User: How does an antibody grip a surface that mixes greasy side chains, positive charges and exposed backbone? That is the problem posed by this site on the Vibrio energy transducer TonB.

Target: SQGGGAQLAGSGGPTPLATFQPQMPRKAAKAGIEKGVVLLEFTVNARGAVGDIKVLKEQPRRLGLGRAARKTVSKWIFKPKLVDGKPVSSRLSQEIEFSTN

Starting Fv: VH: DVQLQESGPSLVKPSQTLSLTCSVTGDINGGYLWSWIRKFPGNRLEYMGYVFDSKSTGYNPSLKSRISITRDTSKNQYYLDLNSVTTEDTATYYCANQAYDYWGQGTLVTVSA VL: DIVLTQSPATLSVTPGNSVSLSCRASQSVKSWIHWYQQKSHESPRLLIKYANELASGIPSRFRGRGRGTRFRLSINSVETEDFGMYFCQQGYFGPLTFGGGTKLEIK

Predicted structure:
């Protein structure tokens, strides 16, 4: 969310370079979950690496979605935010959607 | 200004390893993701993979672990190794940093007996 | 993998006329479509980033639009320097993929 002190990708903030969709965790799939969402907040540093990942919301809870989202996003790579042409560290908020298939 | 240059053999025999070097001159603010992309005869482009910060890699699954992309920090060079090549690997190979639209000129590699 | 389908495969046009090129994704890539131009014997060149943002140094006759699964590149009043290959690329999820390309050629 752009209103939570973090920026969305592509709005003057960091933009994706190498990102991957998460897989539905097996625990969630066995529980019959067809859709899930995790809201993450994380830092993209000046080199484009992701760190300091916090799970802000996880629905449904306790089925491994937050852990899976964190694991997936930790491997994402961004073009960092530029201020006056120079890369800077910045904070992003991103919803991570899970679905079967 | 930033310049990328591919180097390596133009002819490789089937079953051998194709090894290419990308030499980078200049400085790229915030851009440490280096990619290899190839163009086949018939103009199809394929993203092969990347190395980021000399530690993290991501590879196109279609290359089935035949691919390795590495970095030599002391030489400001990045490498592509593609194992067990066949004639289907004949292509023009580009090194690139797409975040800043930097591309090498491309090097044609022909795989032929 | 996300498949990008470009149409038409070849587009013939008289300089001065306008054209529109299509790129369709097999699943939503939101706005993370980039467009590249590649002329004979040259490396690809970025034209449009993030569906609608003109890359540095690219003339305003190029315009991108779209969201989700359907994207278009428009060229108003095609100039002779515009002939060549055009590729869309999704930058949303790996592996990053390119469309099959559209060849823009003189009619």
């Amino acid at each position: 969310s752009q209103g939570g002190g973090a920026q969305l990708a592509g709005s003057g903030g960091p933009t994706p370079l190498a990102t991957f969709q998460p897989q539905m965790p097996r625990k969630a799939a066995k529980a019959g979950i067809e859709k899930g969402v995790v809201l993450l907040e994380f830092t993209v540093n000046a080199r484009g690496a992701v760190g300091d990942i916090k799970v802000l919301k996880e629905q449904p809870r306790r089925l491994g979605l937050g852990r899976a989202a964190r694991k997936t996003v930790s491997k994402w790579i961004f073009k960092p935010k530029l201020v006056d042409g120079k890369p800077v560290s910045s904070r992003l908020s991103q919803e991570i959607e899970f679905s079967t298939n | 200004d930033v310049q990328l240059q591919e180097s390596g053999p133009s002819l490789v025999k089937p079953s051998q390893t194709l090894s290419l070097t990308c030499s980078v001159t200049g400085d790229i603010n915030g851009g440490y993701l280096w990619s290899w992309i190839r163009k086949f005869p018939g103009n199809r482009l394929e993203y092969m993979g990347y190395v980021f910060d000399s530690k993290s890699t991501g590879y196109n699954p279609s290359l089935k672990s035949r691919i390795s992309i590495t970095r030599d920090t002391s030489k400001n060079q990045y490498y592509l190794d593609l194992n067990s090549v066949t004639t289907e690997d004949t292509a023009t190979y580009y090194c690139a940093n797409q975040a800043y639209d930097y591309w090498g000129q491309g090097t044609l590699v022909t795989v032929s007996a | 993998d996300i498949v990008l389908t470009q149409s038409p495969a070849t587009l013939s046009v008289t300089p001065g006329n306008s054209v529109s090129l299509s790129c369709r994704a097999s699943q939503s890539v939101k706005s993370w479509i980039h467009w590249y131009q590649q002329k004979s014997h040259e490396s690809p060149r970025l034209l449009i980033k993030y569906a609608n943002e003109l890359a540095s140094g690219i003339p305003s006759r190029f315009r991108g639009r779209g969201r989700g699964t359907r994207f278009r590149l428009s060229i108003n009043s095609v100039e002779t320097e515009d002939f060549g290959m055009y590729f869309c690329q999704q930058g949303y999820f790996g592996p990053l993929t390119f469309g099959g390309g559209t060849k823009l050629e003189i009619k």

Advisor: It must cover the nonpolar parts without leaving buried polar groups unpaired. Nothing here is measured in a lab; structures and outcomes alike are computed predictions. Numbering is sequential along each chain, with H: for heavy, L: for light and no prefix for the target. Each variant is compared with the baseline, the best design so far.

User: What does H:Y50→M + L:Y50→I + L:G91→R do? H:Y50 rests on A18 and I77, L:Y50 hydrogen-bonds to T15, and L:G91 grazes P16 and T19.

Advisor: It scores far below the baseline, with no reliable pose. Losing two rings and a hydroxyl bond could explain that, as could squeezing arginine into a glycine's space.

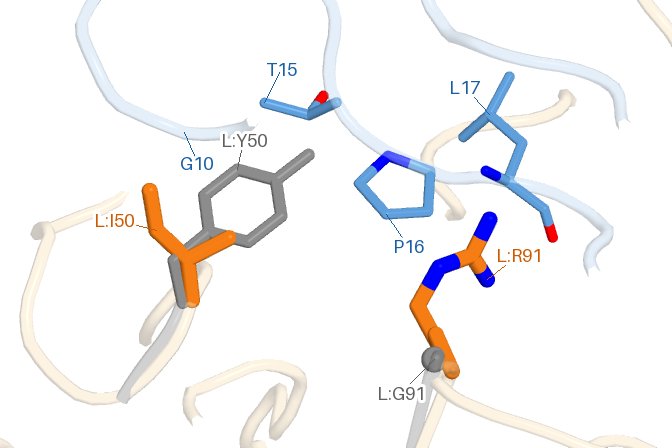
L:Y50→I and L:G91→R near T15, P16 and L17, with old side chains gray, new ones orange and target residues blue. Dashes in these pictures mark polar contacts in a single prediction; the discussion ignores those that don't recur across predictions.

User: And H:D53→S + H:Y100→M + L:Y50→Q? H:D53 forms a salt bridge with R47, H:Y100 lies against K79, and L:Y50 meets T15.

Advisor: This also scores far below, and its placement is uncertain. Serine cannot balance arginine's charge, and two flat rings give way to flexible chains, so several losses may add up.

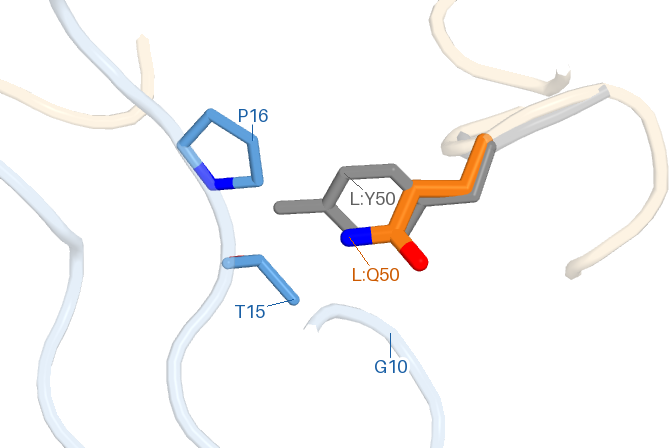
L:Y50→Q beside G10, T15 and P16.

User: Next is H:F52→M + L:F93→Y + L:L96→I. H:F52 covers R47, G48, A49 and I77, L:F93 spans T19 to Q21, and L:L96 brushes L17.

Advisor: Mild as they look, these edits score far below the baseline, without a dependable pose. Methionine may not replace the broad face of H:F52 in CDR-H2, though that edit is not isolated.

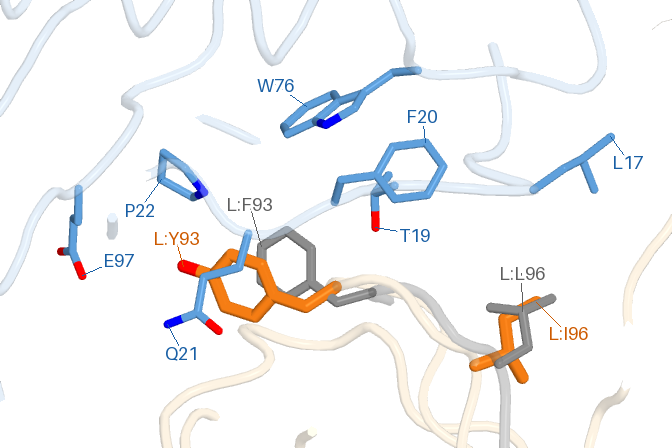
L:F93→Y and L:L96→I near L17, T19, F20 and Q21.

User: In CDR-H1, H:N29 touches P87, H:G30 skims A46, R47 and P87, and H:Y32 leans on R47. What about H:N29→I + H:G30→S + H:Y32→N?

Advisor: The variant lands far below the baseline and finds no clear position. Three nearby edits, one removing a flexible glycine, may reshape the loop.

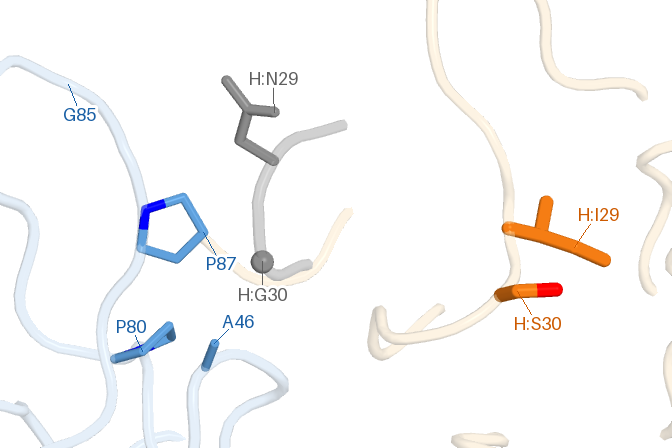
H:N29→I and H:G30→S near A46, P80, G85 and P87.

User: How about H:Y32→R + L:G91→T + L:F93→W? The old residues sit against R47, near P16 and T19, and along T19 to Q21, respectively.

Advisor: It scores far below, with no trustworthy pose. The new arginine could repel R47, and two larger side chains could crowd CDR-L3.

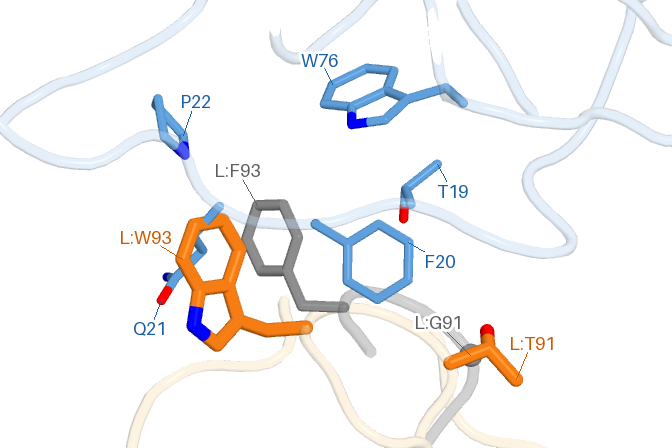
L:G91→T and L:F93→W near T19, F20, Q21 and W76.

User: H:Y32→R + L:F93→M + L:G94→R revisits the contacts with R47 and T19 to Q21, and changes L:G94, whose backbone hydrogen-bonds to that of T19. The result?

Advisor: Again far below the baseline, and the complex is poorly defined. Two added arginines plausibly suit this already positive site badly.

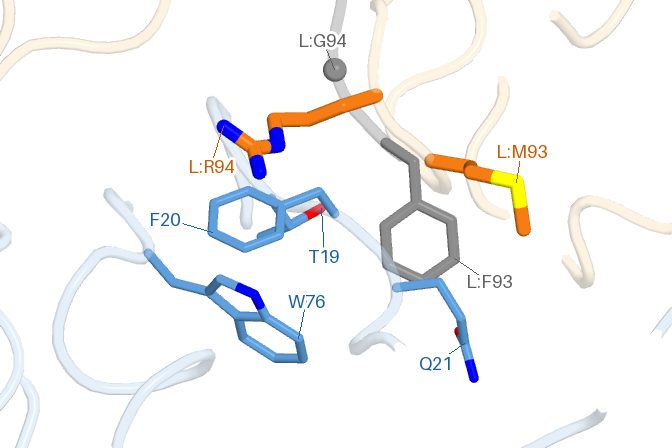
L:F93→M and L:G94→R beside T19, F20, Q21 and W76.

User: What of H:Y100→L + L:L96→K? The tyrosine contacts K79, while the leucine only just reaches L17.

Advisor: The pair scores far below and yields no firm pose. Losing the ring beside K79 may hurt, or the lysine may lack a partner in this setting.

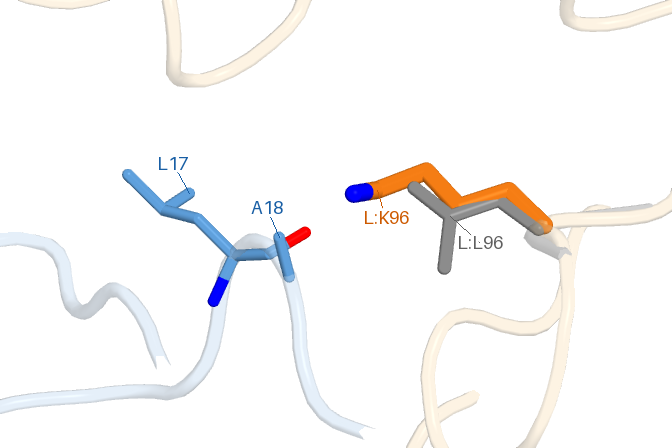
L:L96→K near L17 and A18.

User: Consider H:L33→W + H:D53→F + H:Y100→S, whose old residues meet I77, R47 and K79 in that order.

Advisor: That falls far below the baseline, with the placement unresolved. Tryptophan may be too large beside I77, while the other edits remove a counter-charge for R47 and a cover for K79.

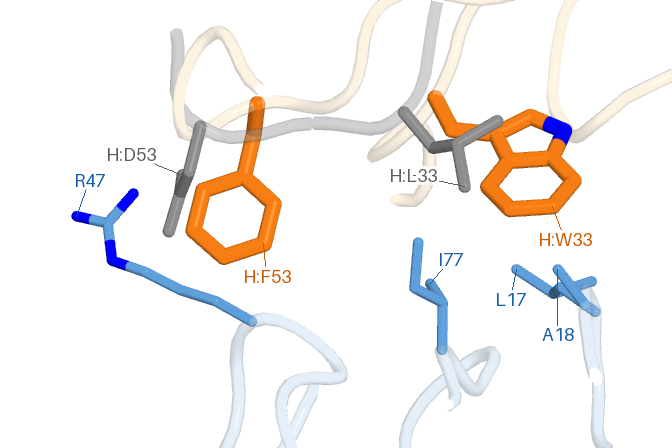
H:L33→W and H:D53→F near L17, A18, R47 and I77.

User: And H:L33→E + L:W32→L + L:Y92→R? H:L33 touches I77, L:W32 lies on A9 and P16, and the L:Y92 backbone hydrogen-bonds to T19.

Advisor: It scores far below, again lacking a credible pose. A carboxylate against nonpolar I77 would shed water for little return, which is one possible cause.

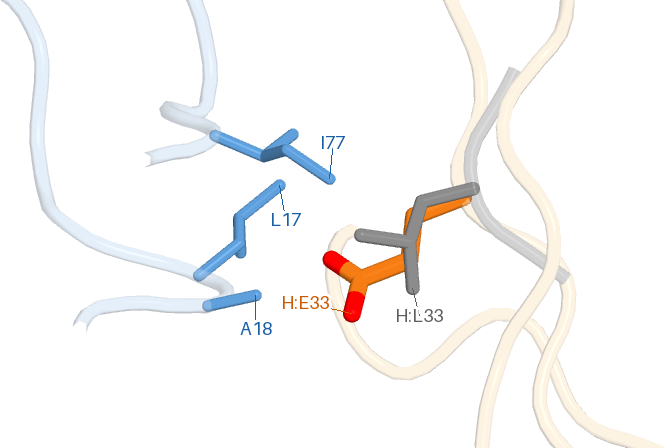
H:L33→E beside L17, A18 and I77.

User: What happens with H:Y32→N + H:G58→Y + L:W32→N? H:Y32 contacts R47, H:G58 has no lasting contact, and L:W32 covers A9 and P16.

Advisor: This scores above the baseline, and all three edits carry forward. The pose shifts: H:Y58 and L:L96 now press on F20, and L:Y92 trades its bond to T19 for packing and a backbone bond with Q21. H:N32 has no steady contact, L:N32 only grazes T19, and L:Y50 leaves T15. Covering the F20 ring plausibly outweighs those losses. H:Y32→N also appeared in a variant scoring far below, so its partners seem to matter.

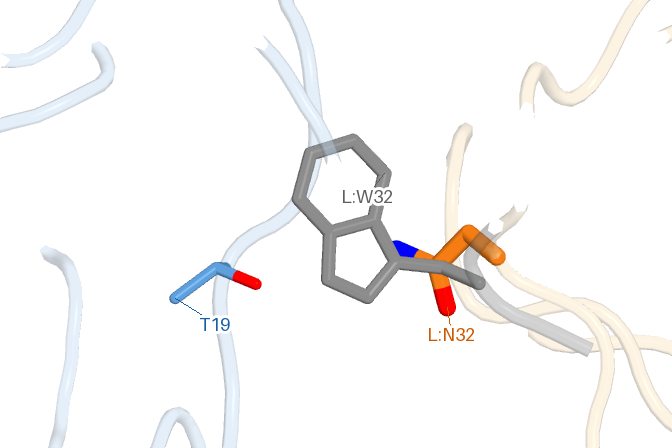
L:W32→N near T19.

User: On this baseline, H:N29 brushes L82 and G85, H:L33 still meets I77, and L:K30 forms a salt bridge with E97. How does H:N29→Y + H:L33→Y + L:K30→Y fare?

Advisor: It scores far below, with no convincing pose. Tyrosine cannot supply the charge that pairs with E97, and another large ring at H:33 may crowd I77.

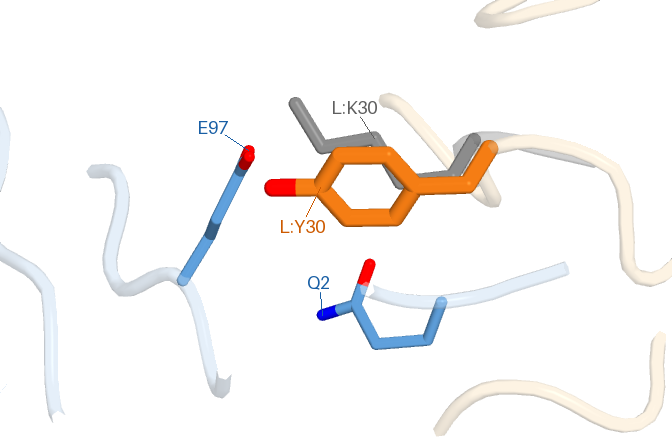
L:K30→Y near Q2 and E97.

User: Then L:G94→M + L:L96→K, in CDR-L3? The glycine now scarcely reaches F20, and the leucine rests on it.

Advisor: The pair scores far above the baseline and both edits are kept. L:M94 packs against A18 and F20 and makes a backbone-to-backbone hydrogen bond with T19, while L:K96 bonds to the L17 backbone. H:N29 regains P87 and L:Y92 reaches G4, though the L:Y92 backbone bond with Q21 goes.

Methionine probably takes over covering F20, letting lysine satisfy a backbone carbonyl. The same lysine scored far below alongside H:Y100→L on the starting design, so its value may depend on context.

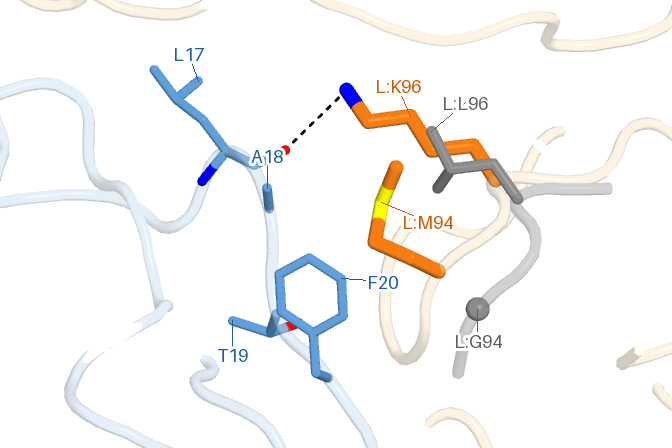
L:G94→M and L:L96→K along L17, A18, T19 and F20.

User: What about H:G30→Y + H:L33→Y? H:G30 lightly touches A46, R47, P80 and P87, and H:L33 sits against L17 and I77.

Advisor: It drops far below the baseline, with no dependable placement. Every variant replacing H:L33 has done so, which suggests a snug nonpolar fit, although other edits always came along.

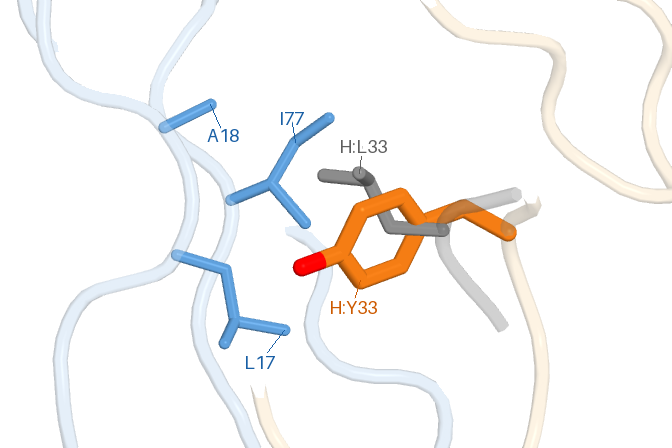
H:L33→Y beside L17, A18 and I77.

User: And H:T57→I + H:Q98→G + H:Y100→L? The first two have no lasting target contact, and H:Y100 lies against K79.

Advisor: The variant scores far below. The pose moves, H:I57 and H:L100 make no steady contact, and H:G98 merely brushes L17. Unedited H:A99 loses its packing on L17 and K79 and its backbone bond to K79. A floppier glycine and a missing ring may together unsettle CDR-H3.

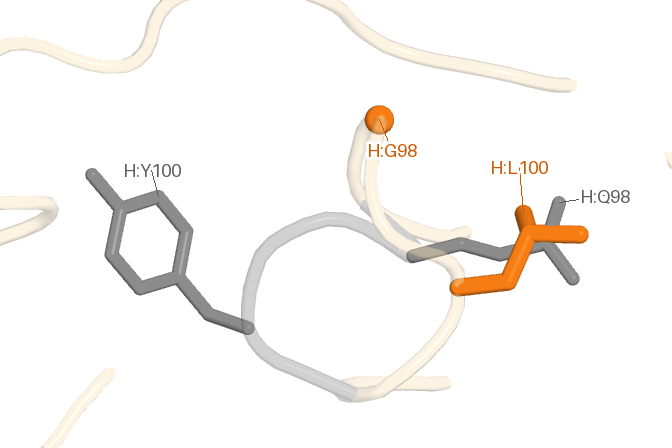
H:Q98→G and H:Y100→L, with no target residue close enough to draw.

User: What does H:S56→H + H:A99→E + L:F93→N give? H:S56 has no steady contact, H:A99 touches L17 and K79 and bonds to K79 through its backbone, and L:F93 covers F20, Q21 and P22.

Advisor: It scores above the baseline, and all three edits stay. H:E99 lies against K79 and forms a salt bridge with it, while L:N93 rests on Q21 and hydrogen-bonds to its backbone. These polar pairings probably outweigh the lost contacts of H:N29 with P87, L:Y92 with G4, and the H:G31 backbone with R47. H:H56 makes no steady contact, so the contacts suggest no role for it.

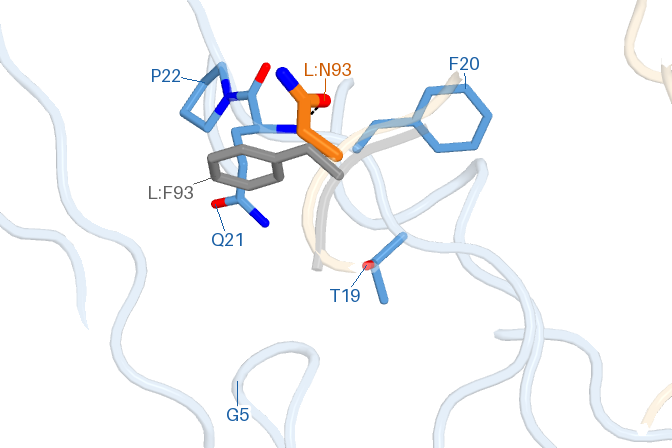
L:F93→N beside T19, F20, Q21 and P22.

User: Which design is best overall?

Advisor: That last variant, which scores far above the start and has a confidently predicted interface. It carries H:Y32→N + H:S56→H + H:G58→Y + H:A99→E + L:W32→N + L:F93→N + L:G94→M + L:L96→K.

Final Fv: VH: DVQLQESGPSLVKPSQTLSLTCSVTGDINGGNLWSWIRKFPGNRLEYMGYVFDSKHTYYNPSLKSRISITRDTSKNQYYLDLNSVTTEDTATYYCANQEYDYWGQGTLVTVSA VL: DIVLTQSPATLSVTPGNSVSLSCRASQSVKSNIHWYQQKSHESPRLLIKYANELASGIPSRFRGRGRGTRFRLSINSVETEDFGMYFCQQGYNMPKTFGGGTKLEIK

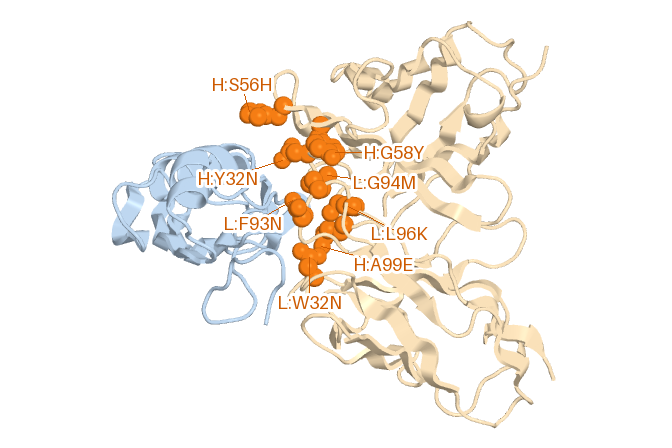
The final complex, with the target pale blue, the binder pale orange and side chains that differ from the start as orange spheres.

User: So what does this target want from a binder?

Advisor: The predictions favor nonpolar cover in the middle: leucine at H:33 and aromatic rings at H:50 and H:52 around I77, with tyrosine at H:58 and methionine at L:94 on F20. Around that they favor matched charges, with H:D53 facing R47, H:E99 facing K79 and L:K30 facing E97.

They also favor hydrogen bonds to the target's exposed backbone. L:Y50 reaches P16, L:K96 reaches L17, L:N93 reaches Q21 and H:N32 reaches R47, while the CDR-L3 backbone at L:91, L:92 and L:94 engages T19.

The predictions disfavor variants that put bulk or charge at H:33, add arginine at H:32 or in CDR-L3, break the salt bridges, or remove the rings at H:50, H:52, L:50 or H:100, though H:Y100 is not among the final design's main contacts. Because edits always came in groups, each single-position preference remains an inference.